The target is a lipocalin-like domain-containing protein from Bacteroidota.

Target sequence: MSPSDVAETLVSGEWVITYFFDSDQEETSHFNGYVFQFAESGTLTATKGMTTVTGTWSSGNDDGQAKIYISFSTPEDFEELSDDWYVLERTNSKIRLEDVSGGNGGTDLLTFEKN

Starting antibody Fv, numbered sequentially along each of VH and VL: VH: QVQLQESGAELVRPGASVKLSCKASGYSLLFVRMNWVKQRPGQGLEWIGNIFPGSGATNYNQKFKDKATLTVDKSSNTAYIQLSSPTSEDSAVYYCTRHRRHRFYWGQGTTLTVSA VL: DIQLTQSPALMSASPGEKVTMTCSASSSVKNLYWYQQKPRSSPKPWIYLRSNLASGVPARFSGSGSGTSYSLTISSMEAEDAATYYCQQVSNFKWTFGGGTKLELK

Folding the sequences together gives this model.
Amino acid sequence: MSPSDVAETLVSGEWVITYFFDSDQEETSHFNGYVFQFAESGTLTATKGMTTVTGTWSSGNDDGQAKIYISFSTPEDFEELSDDWYVLERTNSKIRLEDVSGGNGGTDLLTFEKN
Amino acid sequence: QVQLQESGAELVRPGASVKLSCKASGYSLLFVRMNWVKQRPGQGLEWIGNIFPGSGATNYNQKFKDKATLTVDKSSNTAYIQLSSPTSEDSAVYYCTRHRRHRFYWGQGTTLTVSA
Amino acid sequence: DIQLTQSPALMSASPGEKVTMTCSASSSVKNLYWYQQKPRSSPKPWIYLRSNLASGVPARFSGSGSGTSYSLTISSMEAEDAATYYCQQVSNFKWTFGGGTKLELK
Repeated sequence: MSPSDVAETLVSGEWVITYFFDSDQEETSHFNGYVFQFAESGTLTATKGMTTVTGTWSSGNDDGQAKIYISFSTPEDFEELSDDWYVLERTNSKIRLEDVSGGNGGTDLLTFEKN
Repeated sequence: QVQLQESGAELVRPGASVKLSCKASGYSLLFVRMNWVKQRPGQGLEWIGNIFPGSGATNYNQKFKDKATLTVDKSSNTAYIQLSSPTSEDSAVYYCTRHRRHRFYWGQGTTLTVSA
Repeated sequence: DIQLTQSPALMSASPGEKVTMTCSASSSVKNLYWYQQKPRSSPKPWIYLRSNLASGVPARFSGSGSGTSYSLTISSMEAEDAATYYCQQVSNFKWTFGGGTKLELK
């Protein structure tokens, strides 16, 4: 799968986190109620009611494997999402990501599904 | 593999500004907050502050707010600490360290000596 | 800001003895970390999230506690355990270290 295919999928809808595993614990519930929007501009927003958290995203490639870059500087729970994520799976409604950066300390997993 | 490579030992005169570096390898520092820690000879660990390189957002220990400036060069994957107007009280080992998802990695430290 | 107070500042133990040292927080913290440091070395991550042993840490070490009171225990002292131990917390991106407990071999 290409980085542009992943980016086109992400910008074409609203997304929710259905799985987040930080090498030690599942922390999916930190994101309950948040709806994510990936803007073509590179802005990434998460909205829950009146609350908006803003970060950035982009897509790329590393040795032929598609990657998604996510960056939030605040709050602490959202900073944990910041990474250069490898794309494990892409469908029209599901994006599964894996963090292999760091090499030590286990595997991190992140899944977005269309809302 | 995550590695933090700190710059070599420095000997400076009082008042001569100094900038210490910490080069990250095995990951992009853009997505991970970098912390700096001071340890004077025979003393404990003091947290200086941190920087999130993606946004440039910083947090400082109040004690070091007017002493230390934390920056990042994204193109070289390198974090920096600049110490203004060093005195003998700034003589210490300076560590860069990162914390990500309950994992901590430490550089080997840079010894700074401020001569009398 | 949260302050961490470690006790005792200095202790000694003979081989085989059980060792317990404490870390008290000025207000409740969610997670506490421990480091081991030997002379001329950087601190080594030792215990993370209160009770999980870092890679390579012997099973004789354990961590416990919650709220404002935490401890590190060595079930049976060995010579290589002589070191200084620091507790640390992270809250709202800010770090606090305890003053350290120096453990010497008796």

Every structure and binding effect described here is predicted by computation, not measured.

What happens when the starting design, the first reference, takes VH Phe31→Tyr, Arg101→Tyr and His102→Trp? Predicted affinity falls sharply, and no reliable pose emerges. In the reference, VH Arg101 in CDR-H3 forms salt bridges with target Asp83, Asp99 and Asp108, which tyrosine cannot do. The other substitutions alter VH Phe31, which lies against target Tyr69–Ser71 and Ser82–Asp84, and VH His102, which hydrogen-bonds to target Asp22. Any of them could be responsible.

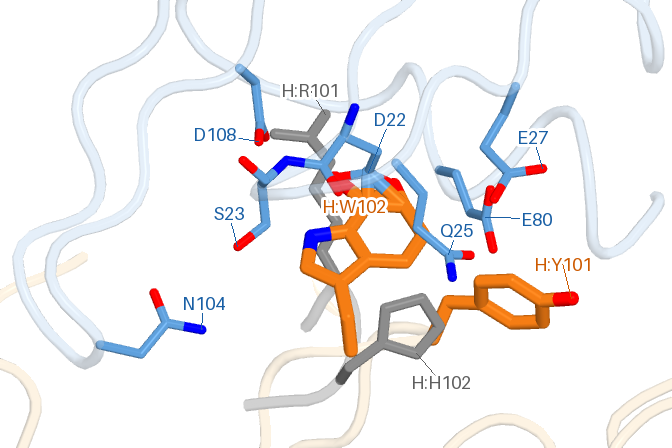
VH Arg101→Tyr and His102→Trp near target Asp22, Glu27, Glu80 and Asp108, with old side chains gray, new ones orange and target residues blue. These views use one predicted model apiece and draw its polar contacts as dashes; only those that persist from model to model count as bonds in the text.

How does VH Arg101→Tyr fare alongside VH Tyr105→Thr and VL Phe93→Arg? The predicted effect is strongly negative, with no dependable pose. Besides the VH Arg101 salt bridges, this step removes the ring of VH Tyr105 from target Asn104 and that of VL Phe93, in CDR-L3, from target Thr74, Pro75, Glu76 and Glu79. Arginine might seem suited to those glutamates, but it may be a poor replacement for a flat packing surface.

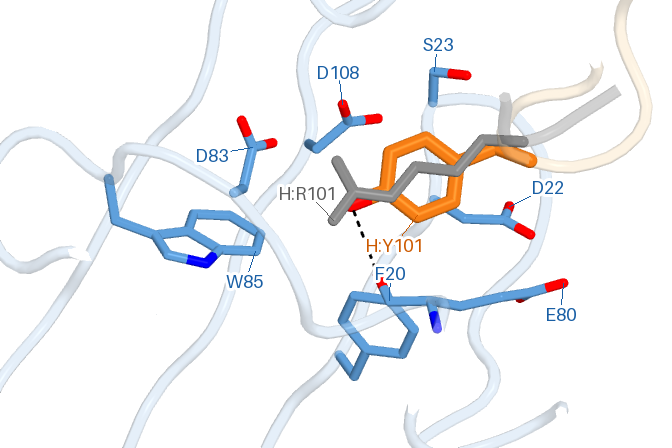
VH Arg101→Tyr among target Asp22, Glu80, Asp83, Trp85 and Asp108.

What follows from VH Phe31→Gly, Phe52→Val and Arg103→Asp? Computed binding goes far down, leaving the pose uncertain. Glycine removes the CDR-H1 ring, and valine shortens the CDR-H2 side chain that rests on target Phe72, Ser73 and Glu79. VH Arg103 only grazes target Ser23 and Gly105, but reversing its charge beside an acidic surface could add to the cost.

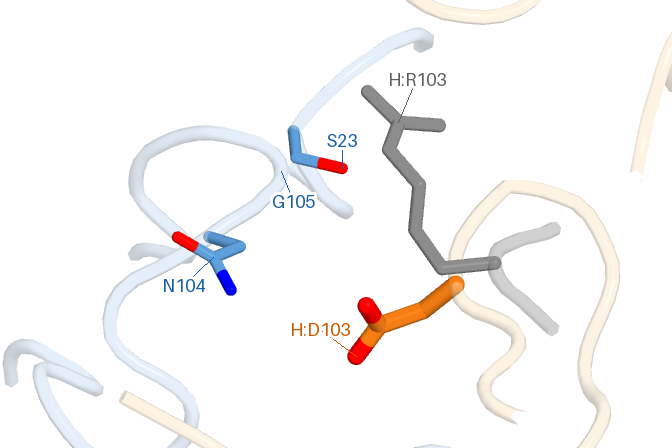
VH Arg103→Asp, overlaid on the reference pose, near target Ser23, Asn104 and Gly105.

What do VH Gly26→Ser, Arg33→Tyr and Arg103→Leu do together? Predicted affinity decreases greatly, and the complex cannot be modelled with confidence. VH Gly26 and Arg103 are marginal contacts, whereas VH Arg33 in CDR-H1 hydrogen-bonds to the backbone of target Ser73 and pairs with target Glu79. That makes Arg33 the likeliest loss, though it is not tested alone.

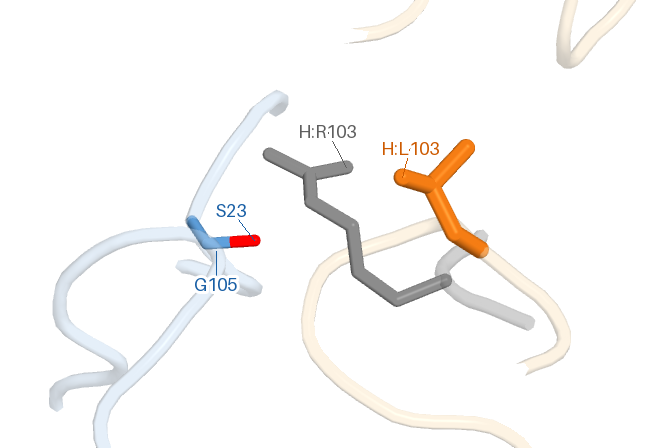
VH Arg103→Leu, overlaid on the reference pose, beside target Ser23 and Gly105.

And if the substitutions are VH Arg33→Lys, VH Arg103→His and VL Leu49→Asp? The predicted effect is heavily negative, and the pose is unresolved. Lysine keeps the charge at VH 33 but lacks arginine's broad, flat hydrogen-bonding group. Meanwhile VL Leu49, which just brushes target Gln25, becomes an acid near an already acidic loop, so lysine may not be the only problem.

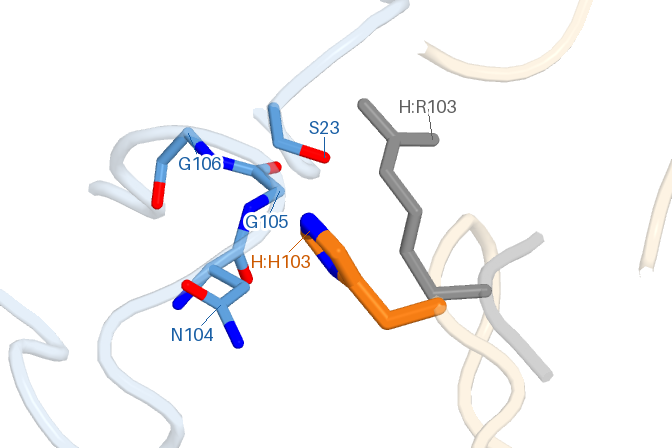
VH Arg103→His, overlaid on the reference pose, near target Ser23, Asn104 and Gly105.

Where do VH Arg33→Pro, Phe52→Ile and Arg103→Tyr lead? Predicted affinity falls steeply, without a trustworthy pose. Proline cannot supply the hydrogen bond to target Ser73, and isoleucine offers a branched chain where a ring lay. VH Arg33 and Phe52 both contact target Ser73 and Glu79, so this patch is probably disturbed from two sides.

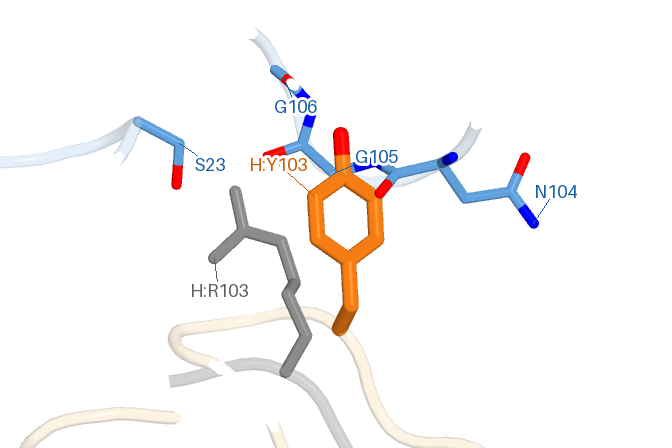
VH Arg103→Tyr, overlaid on the reference pose, near target Ser23, Asn104 and Gly105.

What is the result of VH Ser28→Asn, Ser55→Asp and Arg101→His? Predicted affinity rises, and this design becomes the reference, carrying all three substitutions forward. VH Asp55 in CDR-H2 hydrogen-bonds to target Ser73, which the serine scarcely reached, and VH Asn28 comes into light contact with target Asp84. VH His101 gives up arginine's salt bridges and its contact with target Trp85, but still packs against target Asp22 and Asp108 and hydrogen-bonds to Glu80 and Asp108. A compact polar ring apparently fits this acidic site, although the gain cannot be assigned to any one substitution.

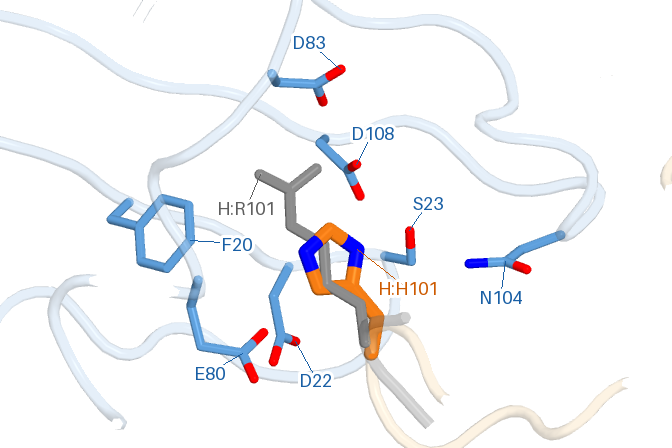
VH Arg101→His among target Asp22, Glu80, Asp83 and Asp108.

How does this reference respond to VH Arg33→His, VH His101→Val and VL Tyr48→Leu? Computed binding goes down by a wide margin, and no convincing pose is found. Valine cannot make the side-chain hydrogen bonds of VH His101, and histidine at VH 33 may be too short to stand in for arginine. The framework residue VL Tyr48 has only a glancing contact with target Asp24.

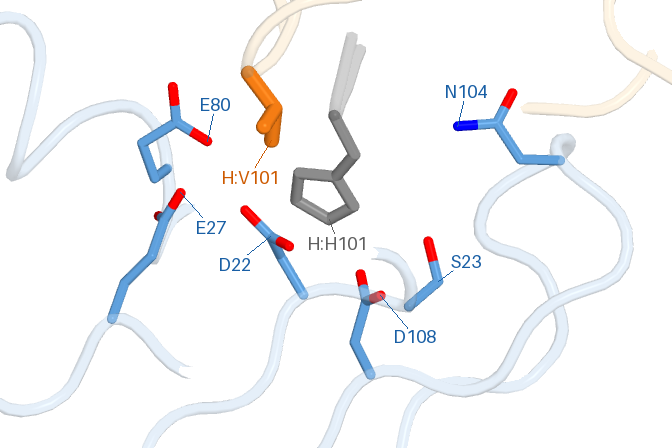
VH His101→Val near target Asp22, Glu80 and Asp108.

What about VL Lys30→Ile, Ser91→Asp and Asn92→Ser? Predicted affinity decreases, though the contacts change little. VL 30 has no lasting target contact either way, VL 91 still skims target Glu76, and VL 92 keeps its backbone hydrogen bond to that residue. Elsewhere, VH Arg33 stops packing against target Glu79. Removing a positive charge and adding a negative one near these glutamates may explain the decline.

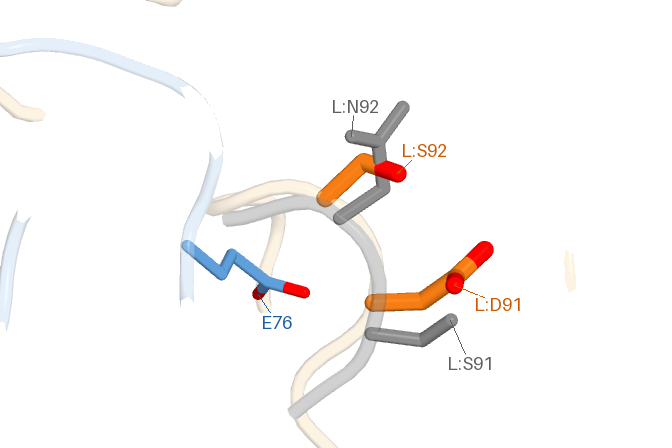
VL Asn92→Ser and Ser91→Asp beside target Glu76.

What comes of VH Arg100→Leu with VL Ser91→Glu and Phe93→Leu? The predicted effect is large and negative, and the binder's placement becomes unclear. VH Arg100 in CDR-H3 forms a salt bridge with target Asp83 and hydrogen-bonds to the backbone of Ser82, and a leucine side chain can do neither. The VL substitutions put an acid near target Glu76 and take away the neighbouring ring, plausibly compounding the loss.

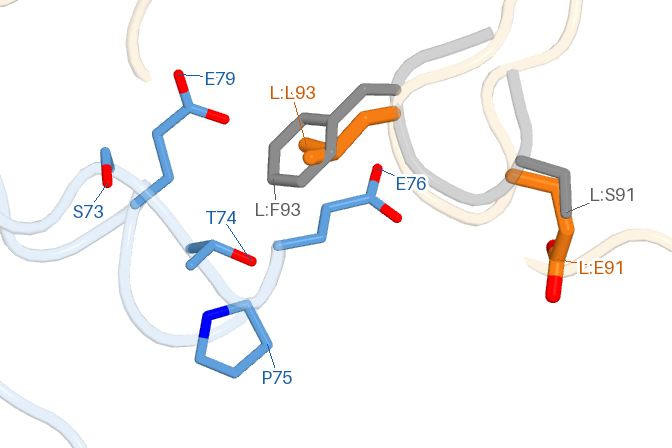
VL Phe93→Leu and Ser91→Glu facing target Ser73–Glu76 and Glu79.

How do VH Phe52→Leu, VH Tyr105→Ala and VL Phe93→Leu affect the design? Predicted affinity falls a long way, with no credible pose. Alanine removes the tyrosine that now hydrogen-bonds to the backbone of target Gly103. Both leucines remain hydrophobic, which suggests that ring shape may matter around target Phe72–Glu79, but their effects cannot be separated from the alanine's.

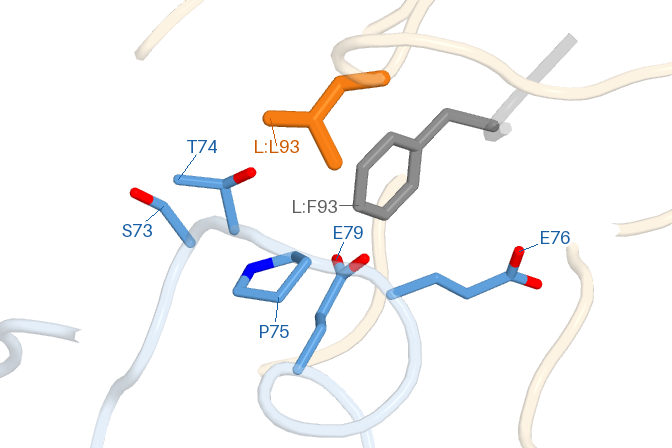
VL Phe93→Leu beside target Thr74, Pro75, Glu76 and Glu79.

What happens with VH Phe31→Trp, Arg33→Gln and Arg103→Lys? Computed binding goes sharply down, and the pose is again in doubt. Tryptophan may be too bulky for the space VH Phe31 fills between target Tyr69–Ser71 and Ser82–Asp84, while glutamine is shorter than VH Arg33 and uncharged. Lysine preserves the charge of VH Arg103, which here only skirts target Asp24 and Asn104.

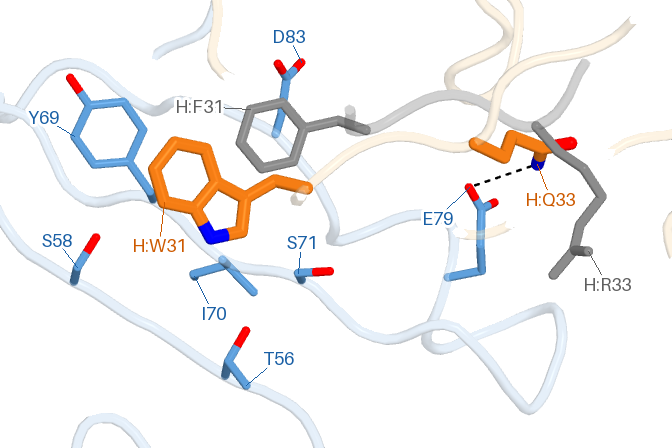
VH Phe31→Trp and Arg33→Gln near target Tyr69, Ile70, Ser71, Glu79 and Asp83.

What is the effect of VH Phe52→Gln, VH Arg100→His and VL Phe93→Trp? Predicted affinity decreases substantially, and the binder shifts. VH Gln52 hydrogen-bonds to target Glu79 but no longer packs against Phe72, Glu79 or Ser82. VH His100 keeps the bond to the target Ser82 backbone but loses the Asp83 salt bridge. VL Trp93 also hydrogen-bonds to target Glu79, while giving up packing there and on Thr74.

Elsewhere, VH His101 gains contacts with target Phe20, Asp22 and Asp83, but VH Phe31 leaves target Asp83 and Asp84, and VH Arg33 stops packing on target Glu79. The new hydrogen bonds apparently do not repay the lost packing and charge pairing.

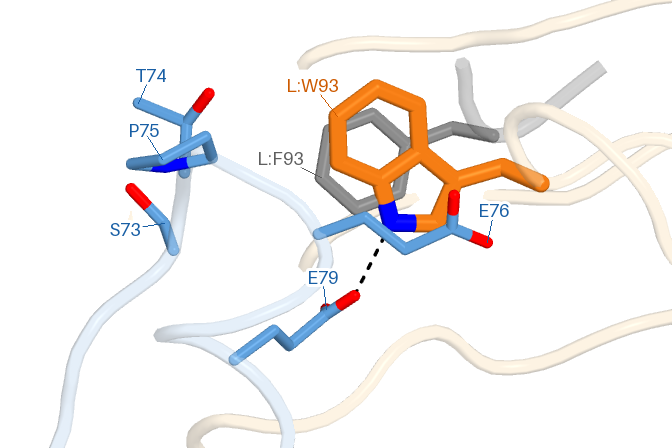
VL Phe93→Trp beside target Thr74, Pro75, Glu76 and Glu79.

How do VH Phe31→Asn, VH Phe52→Val and VL Asn92→Leu turn out? The predicted effect is severely negative, and no pose can be trusted. VL 92 bonds to target Glu76 through its backbone, which leucine could in principle still do. The more probable cause is the removal of both VH rings from the target surface around Ser71, Phe72 and Ser82.

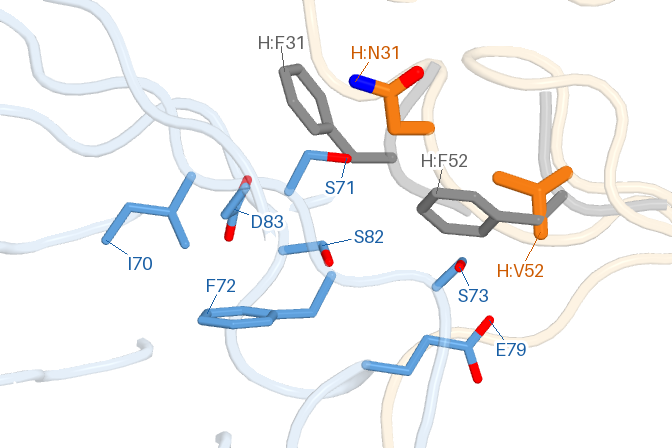
VH Phe31→Asn and Phe52→Val, overlaid on the reference pose, near target Ile70–Ser73, Glu79, Ser82 and Asp83.

What do VH Arg33→Ile, VH Arg98→Tyr and VL Ser91→Met bring? Predicted affinity falls drastically, leaving no reliable pose. Isoleucine's side chain cannot hydrogen-bond to target Ser73. VH Arg98 has no persistent target contact and VL Ser91 hardly reaches target Glu76, so VH 33 is the main suspect, though changes in loop shape or overall charge may contribute.

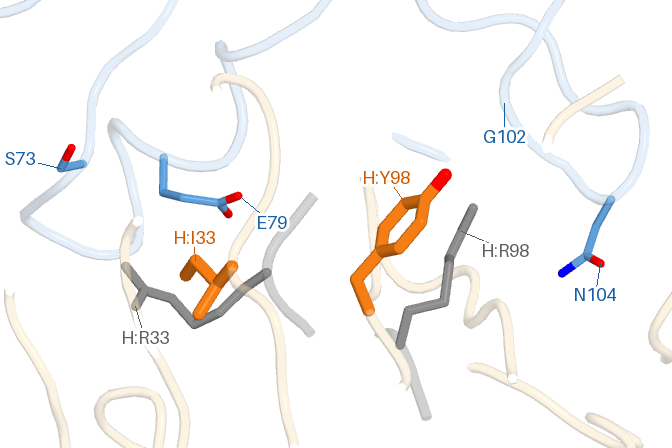
VH Arg33→Ile and Arg98→Tyr with target Ser73, Glu79, Gly102 and Asn104.

What follows from VH Val32→Ser, Phe52→Tyr and His99→Lys? Predicted affinity increases, and all three substitutions pass into a new reference. VH Tyr52 keeps the ring's packing on target Phe72, Ser73, Glu79 and Ser82 and adds hydrogen bonds to Ser71 and Ser82, whose hydroxyls suit its own. VH Ser32 and Lys99 make faint new contacts with target Glu79 and Glu80, respectively. Tyrosine is the most visible explanation, though it is not isolated. VH Arg33 loses its packing and salt bridge with target Glu79, so that pairing appears dispensable here.

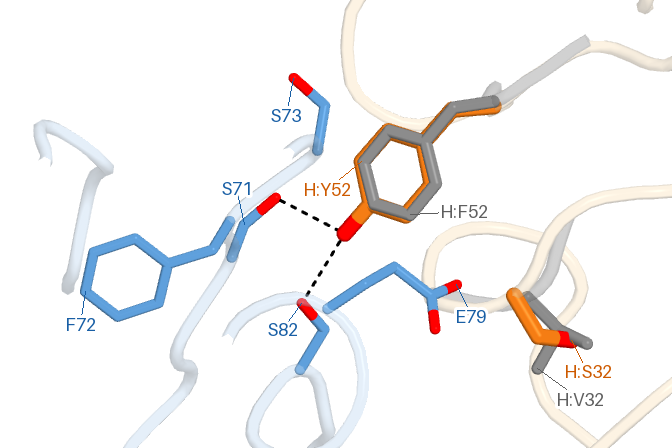
VH Phe52→Tyr and Val32→Ser near target Ser71, Phe72, Ser73, Glu79 and Ser82.

How does this reference fare with VH Phe31→Asn, VH His101→Arg and VL Phe93→Gly? Computed binding goes far down, and the pose moves. VH Arg101 recovers its salt bridges with target Asp83, Asp99 and Asp108, VH Arg33 pairs with target Glu79 again, and VH Lys99 pairs with target Glu76. However, VH Asn31 packs only against target Asp83, and VL Gly93 keeps no stable contact. VH Tyr52 also slips off target Glu79 and Ser82, and VH Val2 off target Gly103. Extra salt bridges seem unable to replace the aromatic packing.

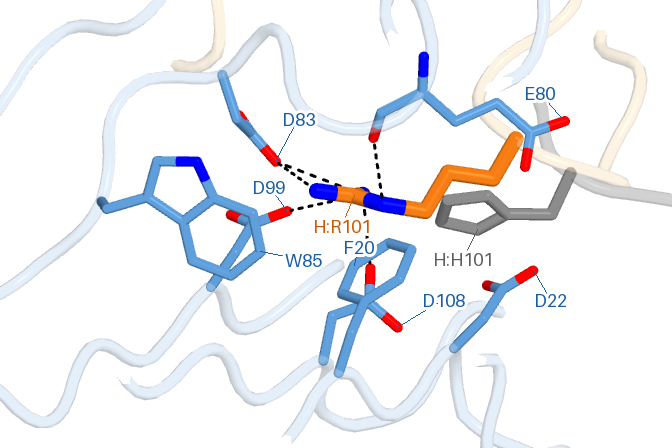
VH His101→Arg among target Asp22, Glu80, Asp83, Trp85, Asp99 and Asp108.

The best design overall carries VH Ser28→Asn, Val32→Ser, Phe52→Tyr, Ser55→Asp, His99→Lys and Arg101→His, with VL unchanged. Its predicted affinity is far higher than the starting design's, and its interface is modelled with confidence.

Final sequence: VH: QVQLQESGAELVRPGASVKLSCKASGYNLLFSRMNWVKQRPGQGLEWIGNIYPGDGATNYNQKFKDKATLTVDKSSNTAYIQLSSPTSEDSAVYYCTRKRHHRFYWGQGTTLTVSA VL: DIQLTQSPALMSASPGEKVTMTCSASSSVKNLYWYQQKPRSSPKPWIYLRSNLASGVPARFSGSGSGTSYSLTISSMEAEDAATYYCQQVSNFKWTFGGGTKLELK

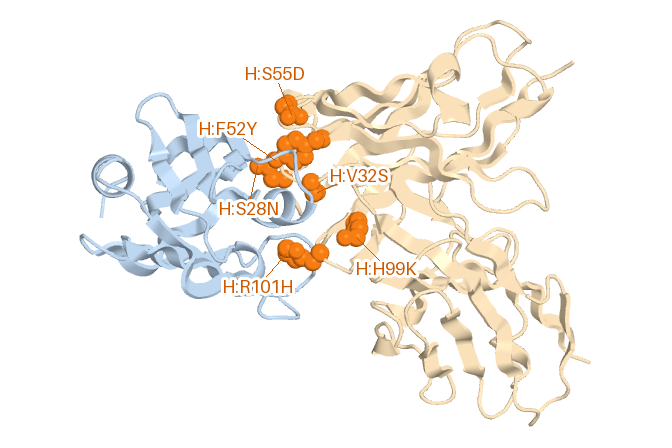
The whole final complex, with the target pale blue, the binder pale orange and side chains that differ from the start as orange spheres.

For this target, the predictions favor well-fitted aromatic rings: phenylalanine at VH 31 against target Tyr69–Ser71 and Ser82–Asp84, tyrosine at VH 52 reaching target Ser71 and Ser82, and phenylalanine at VL 93 against target Thr74–Glu76 and Glu79. VH Tyr105 adds packing and hydrogen bonds at target Gly103 and Asn104.

Around these rings, they favor basic and polar side chains. VH Arg33 bonds to the target Ser73 backbone, VH Arg100 pairs with target Asp83 and Asp108, and VH Arg103 with target Asp24. VH His101 hydrogen-bonds to target Glu80 and Asp108, and VH His102 to target Glu27. An acid can fit where it has a hydrogen-bond partner, as VH Asp55 does in target Ser73.

The predictions argue against removing the rings or enlarging them to tryptophan, replacing those arginines, putting valine or tyrosine at VH 101, and adding acids near target Glu76. Because every step combines substitutions, these preferences are inferred from recurring patterns and contacts, and none is established for a single position.